# Mutating a nanobody against a bacterial DUF4258 protein

The target was a bacterial DUF4258 domain-containing protein.

Target sequence: MIQRNITPQEVDIIVTDPDGAIKQSQDKFIYYKKIKYRGDNLLAAVTVQKKRAVLEVITVMINFEVKK

Starting nanobody, numbered sequentially along the chain: EVQLVESGGGLVQPGGSLRLSCTASGMISSILNMGWYRQAPGNQRELAATITSRGNLIYADSVKGRFTISRDKNTVYLQMNSLKPEDTAVYYCHLLQRVEYLTYEHYWGQGTQVTVSS

This is the structural model for those sequences.
Amino acid sequence: MIQRNITPQEVDIIVTDPDGAIKQSQDKFIYYKKIKYRGDNLLAAVTVQKKRAVLEVITVMINFEVKK
Amino acid sequence: EVQLVESGGGLVQPGGSLRLSCTASGMISSILNMGWYRQAPGNQRELAATITSRGNLIYADSVKGRFTISRDKNTVYLQMNSLKPEDTAVYYCHLLQRVEYLTYEHYWGQGTQVTVSS
Repeated sequence: MIQRNITPQEVDIIVTDPDGAIKQSQDKFIYYKKIKYRGDNLLAAVTVQKKRAVLEVITVMINFEVKK
Repeated sequence: EVQLVESGGGLVQPGGSLRLSCTASGMISSILNMGWYRQAPGNQRELAATITSRGNLIYADSVKGRFTISRDKNTVYLQMNSLKPEDTAVYYCHLLQRVEYLTYEHYWGQGTQVTVSS
């Protein structure tokens, strides 16, 4: 059974231990991870660097596809 | 504000060992990751080792089997064995904490030099 709800703990997992990252712009990054107990493909957290050291998650997606 | 203080760097011969330590102080709330990044001249800063709040140990492929990370509360240790010249770098202590819902903050130490040379 595939779960669609994404918990705060799952967002922490993506941010702390991503499988990969994509730089979208100078301050915007997508971190993604396959979380095994979920039935989804990749989860992705879209983040923005607000200050030199501050990272804010603005969107989380399921079934994210990595493209070139 | 959080401060990170590193120690343990130095000069060592190939095959030697060093033990780094880093202590966090200040406004500590919810530590998620604590560990070490390194940067050699002309290169980007890269992860060497980190430990997550869930206890997962994450190592760069280049150091697996040679480096061991551990943590005791607000102090993280990096045991570096079988050191190679390519391990030469400035090692930066790193801390990631959640400061509020969906907002995370990175903290960095000033760095400690590790030089592996004959």

All structures and binding effects here, however plausible, were computed rather than measured.

## Mutant 1: R98->I

The binder's R98, in CDR3, formed a salt bridge with D12 on a target helix. For the R98->I variant, the predicted strength of binding shrank sharply, and the starting design remained the running best. The complex could not be modelled reliably. Isoleucine has no charge to offer a carboxylate, so losing the salt bridge was the likely cause.

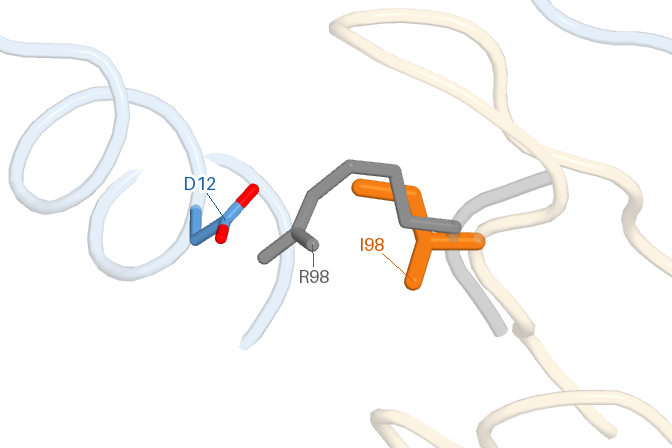
R98->I beside target D12, with the old side chain in gray, the new one in orange and target residues in blue. Dashes in these pictures mark polar contacts in a single prediction; the text counts only contacts that most of the models share.

## Mutant 2: Y104->L and E105->D

In CDR3, Y104 hydrogen-bonded to target D12, lay against D12, V15 and V57, and paired its backbone with L55. Its neighbor E105 rested on target A53 and V54. The double variant bound the target much worse, probably, and was dropped. No dependable binding geometry emerged. Leucine lacks tyrosine's ring and hydroxyl, and aspartate is shorter than glutamate, so either mutation could have cost contacts.

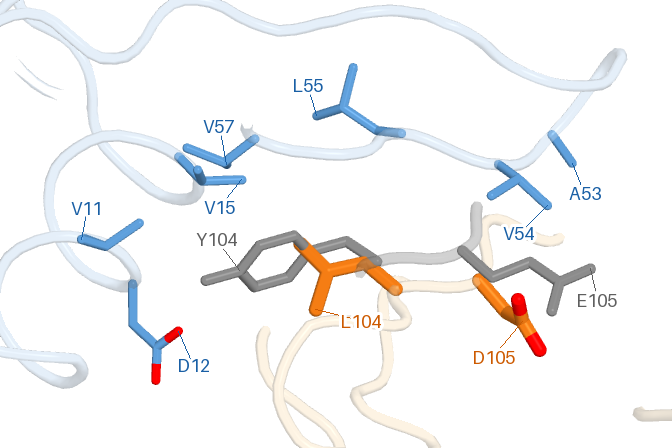
Y104->L and E105->D laid onto the earlier design's pose, with target D12, V15, A53, V54 and V57.

## Mutant 3: L32->I and L96->F

L32 in CDR1 sat against target D12 and T16, while L96 in CDR3 only grazed V15 and T16. With both mutations in place, predicted binding was far weaker than for the running best, and neither was kept. The binder's placement became uncertain. Both alter the shape of a hydrophobic side chain facing the target helix, which may have spoiled the fit.

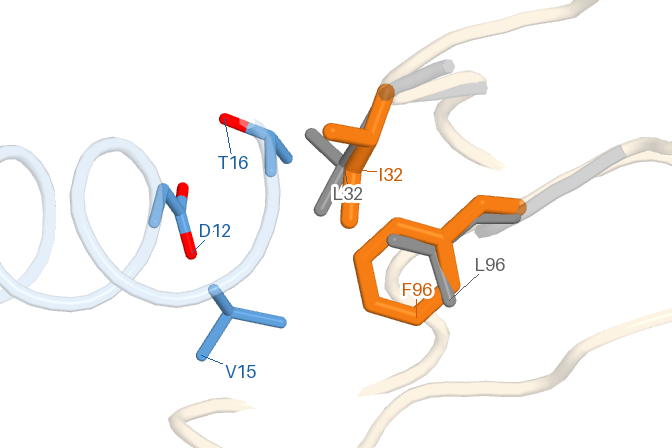
L32->I and L96->F laid onto the earlier design's pose, near target D12, V15 and T16.

## Mutant 4: Y104->I

This mutant changed only the tyrosine that bridged the target's helix, at D12 and V15, and its strand, at L55 and V57. Once Y104->I was introduced, the modelled interaction weakened greatly, and the tyrosine stayed. There was no trustworthy complex to inspect. Hydrophobicity alone apparently did not suffice: isoleucine has less reach, and its side chain cannot hydrogen-bond to D12.

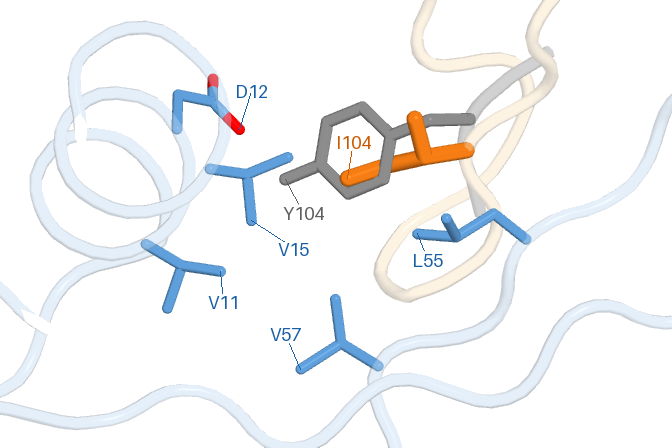
Y104->I among target V11, D12, V15, L55 and V57.

## Mutant 5: R98->T and Y104->R

These mutations replaced both binder side chains that made polar bonds to target D12. The variant's predicted affinity decreased steeply, leaving the running best unchanged. No convincing arrangement of the two proteins was found. An arginine at 104 could in principle pair with D12, but it would bring a charge close to the target's valines, and threonine at 98 cannot form a salt bridge.

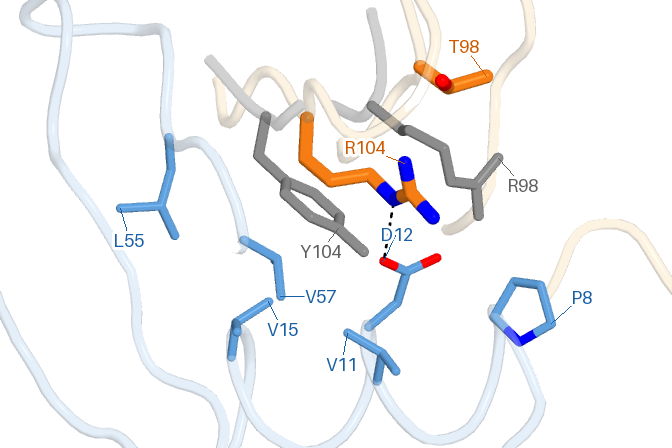
R98->T and Y104->R, with target D12 and the nearby V11, V15 and V57.

## Mutant 6: R98->N and Y101->F

R98 supplied the salt bridge to target D12, and Y101, also in CDR3, leaned on P8 of the same helix. Once both mutations were made, the computed interaction was undermined, and they were set aside. The docking was unreliable. Phenylalanine keeps a ring that could cover proline, so I suspected the lost charge at 98. The contacts did not explain why this drop was smaller than with isoleucine there.

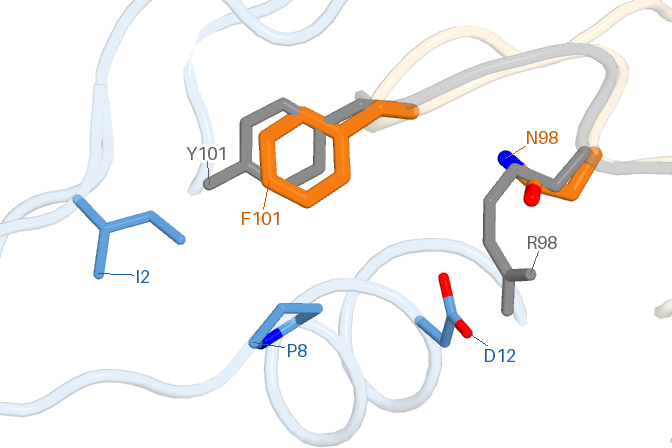
R98->N and Y101->F near target I2, P8 and D12.

## Mutant 7: L102->Y and Y104->W

The binder's L102 touched target V11 and V57 and made a backbone hydrogen bond with V57, next to Y104's site between helix and strand. For this variant, the expected strength of binding fell a long way, so both original residues stayed. The model settled on no clear binding mode. Two larger rings may have crowded the site, and tryptophan also lacks the hydroxyl that suited target D12.

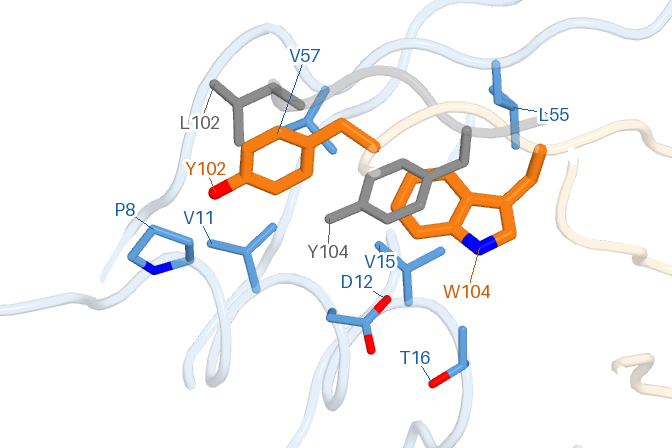
L102->Y and Y104->W, with target V11, D12, V15, L55 and V57.

## Mutant 8: T103->K and Y104->H

T103 in CDR3 brushed target V54, L55 and E56, while Y104 engaged D12 and the valines around it. The variant was predicted to bind the target much worse and was discarded. Its orientation on the target was unresolved. Lysine might have complemented E56, but any such benefit could have been masked by placing a smaller, more polar ring at 104.

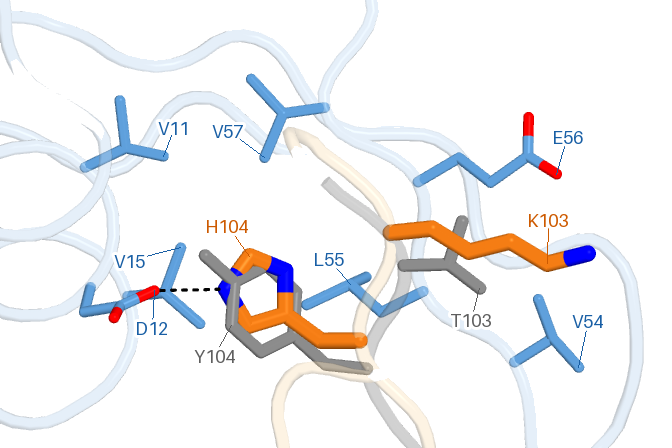
T103->K and Y104->H beside target D12, V15 and the V54 to V57 strand.

## Mutant 9: T103->F and H106->R

T103 made only glancing contact with the target strand, and H106, further along CDR3, formed a backbone hydrogen bond with target A53. With T103->F and H106->R in place, predicted binding was stronger, and this became the running best.

F103 lay against target E56, and R106 kept the backbone bond. Binder R98 gained close contact with D12, and Y107 with A53. Meanwhile, binder N33, R54 and L102 lost their packing against target T16, I13 and V11, respectively. A fuller fit along the strand may have outweighed those losses, though neither mutation could be credited separately.

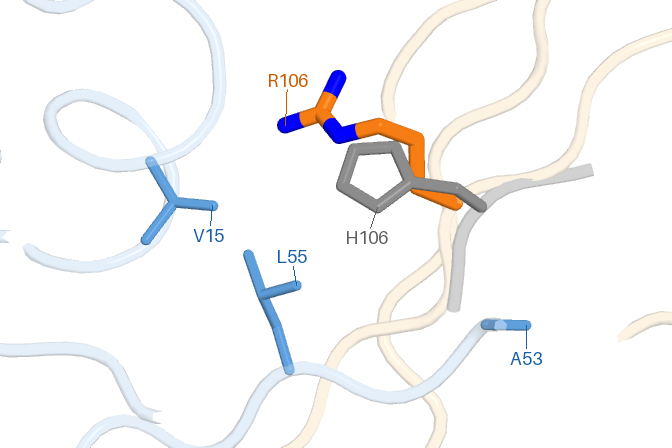
H106->R near target V15, A53 and L55.

## Mutant 10: R106->G

The binder's new R106 held target A53 through its backbone. Once R106->G was introduced, the modelled interaction weakened, so arginine was retained. The backbone bond survived, and binder N33 regained its packing against target T16. The contacts therefore did not explain the decline, although glycine's flexibility may have made this stretch of CDR3 costlier to order.

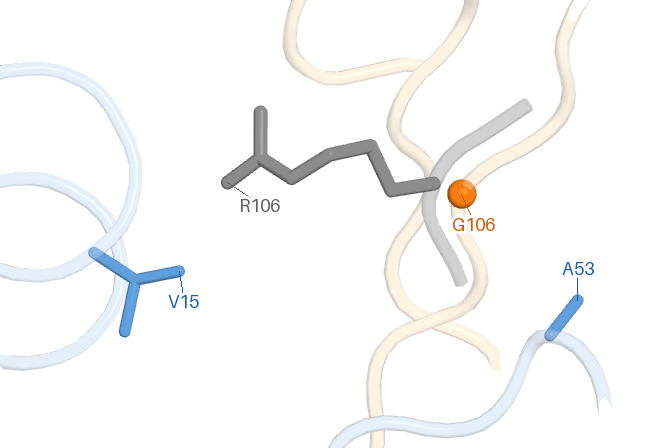
R106->G with target V15 and A53.

## Mutant 11: L96->I

In the running best, binder L96 rested against V15 and T16 of the target helix. The L96->I variant's predicted affinity increased, and the mutation was carried forward. I96 touched only T16, but binder N33 now pressed against T16 too, and L102 reached target I2. Isoleucine favors extended backbone and may have reseated the base of CDR3, an indirect benefit given that its own contact diminished.

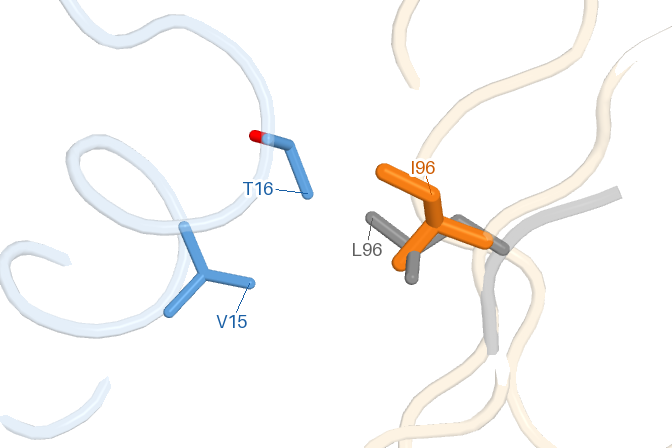
L96->I facing target V15 and T16.

## Mutant 12: I96->F and Y104->D

Binder I96 contacted target T16. Y104 by now nestled among V11, D12, V15 and V57, hydrogen-bonding to both the side chain and backbone of D12 and pairing with L55. Once these mutations were made, the computed interaction was severely undermined, and both were rejected. No credible complex resulted. Aspartate would put a negative charge near D12 and uncover the valines, while phenylalanine at 96 may have added crowding.

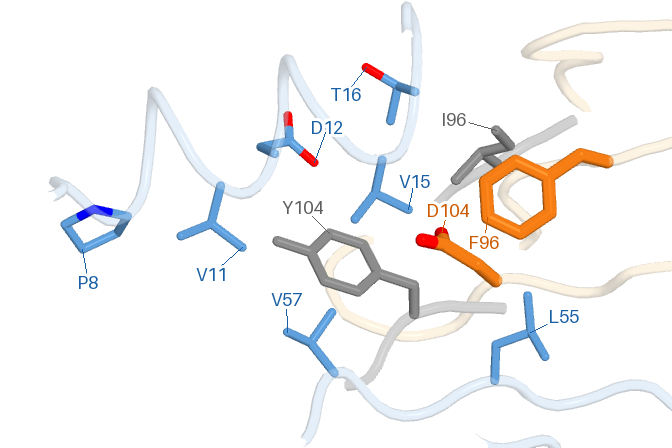
I96->F and Y104->D, with target V11, D12, V15, T16 and V57.

## Mutant 13: Y104->L

Leucine, earlier paired with E105->D, now came alone in place of the tyrosine that bonded to target D12 and covered V11, V15 and V57. For the Y104->L variant, predicted binding strength shrank drastically, and the running best stood. The structure was too uncertain to assign contacts. As with isoleucine, an aliphatic side chain seemed unable to serve both the valines and the aspartate.

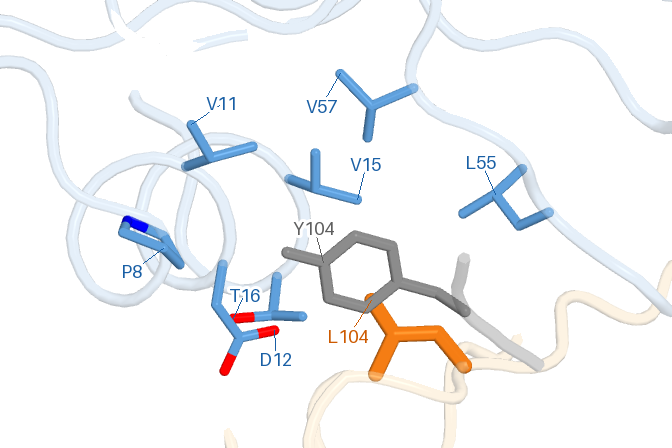
Y104->L amid target V11, D12, V15, L55 and V57.

## Mutant 14: Y104->H

Histidine was also tried alone in the tyrosine's site between target D12 and the valines. The Y104->H variant probably bound the target far worse, and it was not kept. The binder again lacked a well-defined position. Histidine is aromatic and can donate a hydrogen bond, but it is shorter and more polar, suggesting that tyrosine's reach and nonpolar surface mattered as well.

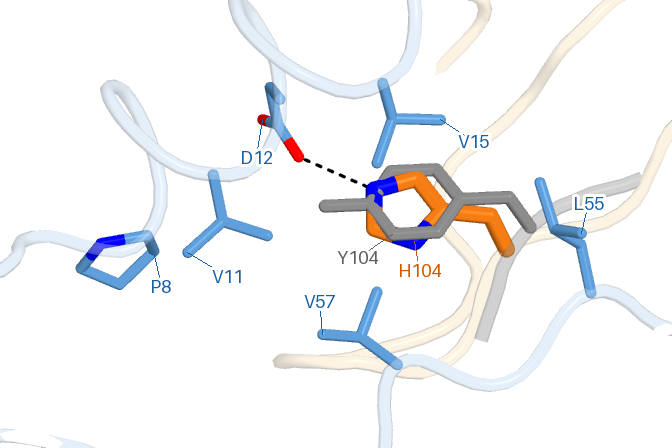
Y104->H surrounded by target V11, D12, V15, L55 and V57.

## Mutant 15: L32->I

This mutant isolated the CDR1 mutation from mutant 3, where leucine lay across target D12 and T16. With L32->I in place, modelled binding was much weaker than for the running best, so leucine stayed.

I32 still touched both residues. However, binder N33 lost its hydrogen bond to the backbone of target T16, R98 lost its packing against D12, and L102 parted from I2. Branching closer to the backbone may have nudged the binder out of its preferred seat.

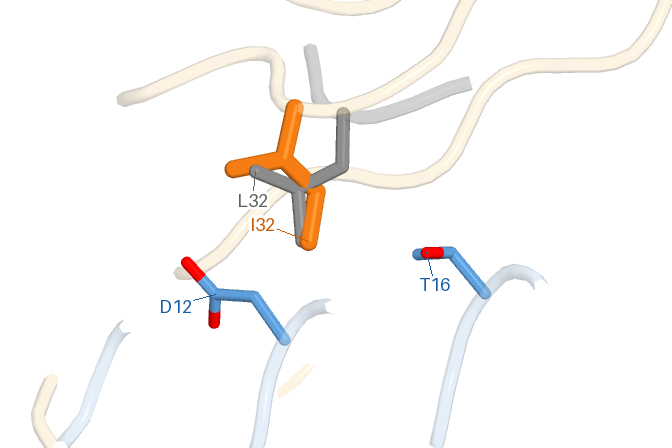
L32->I against target D12 and T16.

## Mutant 16: N33->S and V99->I

N33 in CDR1 lay against target T16 and hydrogen-bonded to its backbone, whereas V99 in CDR3 had no persistent target contact. Once both mutations were introduced, the predicted interaction strengthened, giving a new running best.

S33 only skimmed T16, I99 still made no lasting contact, and binder R106 gained packing against target L55. The N33 hydrogen bond was thus dispensable here, so its loss alone was unlikely to explain mutant 15. The smaller serine or the bulkier isoleucine may have let CDR3 settle better, but their effects could not be separated.

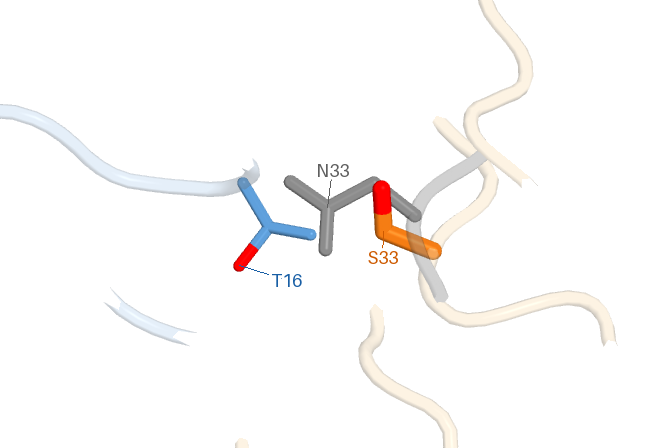
N33->S next to target T16.

## Mutant 17: Y101->I and R106->H

Binder Y101 covered target P8. R106 now hydrogen-bonded to target Y31 and lay along L55, besides making its backbone bond to A53. The variant's expected affinity decreased markedly, and neither mutation was adopted. I101 still touched P8, but H106 kept only the backbone bond. Histidine's shorter reach probably cost the Y31 and L55 contacts, although losing the ring at 101 may also have contributed.

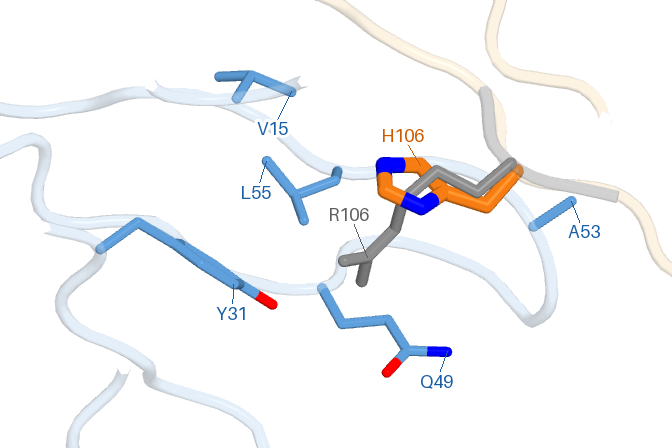
R106->H with target Y31, A53 and L55.

## The best design and what the target wants

The best design overall was mutant 16, carrying N33->S, L96->I, V99->I, T103->F and H106->R. It was predicted to bind far better than the starting nanobody, with moderate confidence in the modelled interface.

Final sequence: EVQLVESGGGLVQPGGSLRLSCTASGMISSILSMGWYRQAPGNQRELAATITSRGNLIYADSVKGRFTISRDKNTVYLQMNSLKPEDTAVYYCHLIQRIEYLFYERYWGQGTQVTVSS

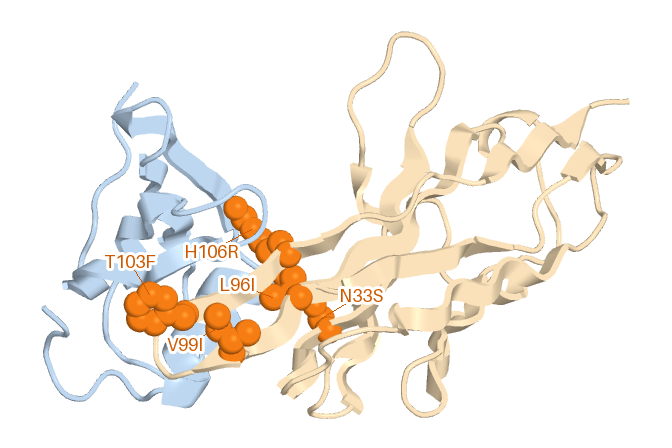
The final complex, with the target in pale blue, the binder in pale orange and side chains that differ from the start as orange spheres.

The predictions favored a CDR3 running alongside the target strand, with the backbones of binder residues 102, 104 and 106 bonded to target V57, L55 and A53. They strongly favored tyrosine at 104, whose ring covered the target's valines while its hydroxyl could engage D12, and arginine at 98 to complement the same aspartate. Against the helix, they preferred leucine at binder position 32 and isoleucine at 96, both touching target T16.

The favored design also had binder Y101 over target P8, L102 against I2 and V57, F103 on E56, E105 on V54, and a long R106 reaching Y31 and L55. Of these, only 106 was tested alone, and support for S33 and I99 was likewise joint.

The predictions argued against replacing binder Y104, removing the charge at 98, and putting isoleucine at 32 or glycine at 106. Every variant with phenylalanine at 96 also fared badly, though each carried another mutation that could explain the loss.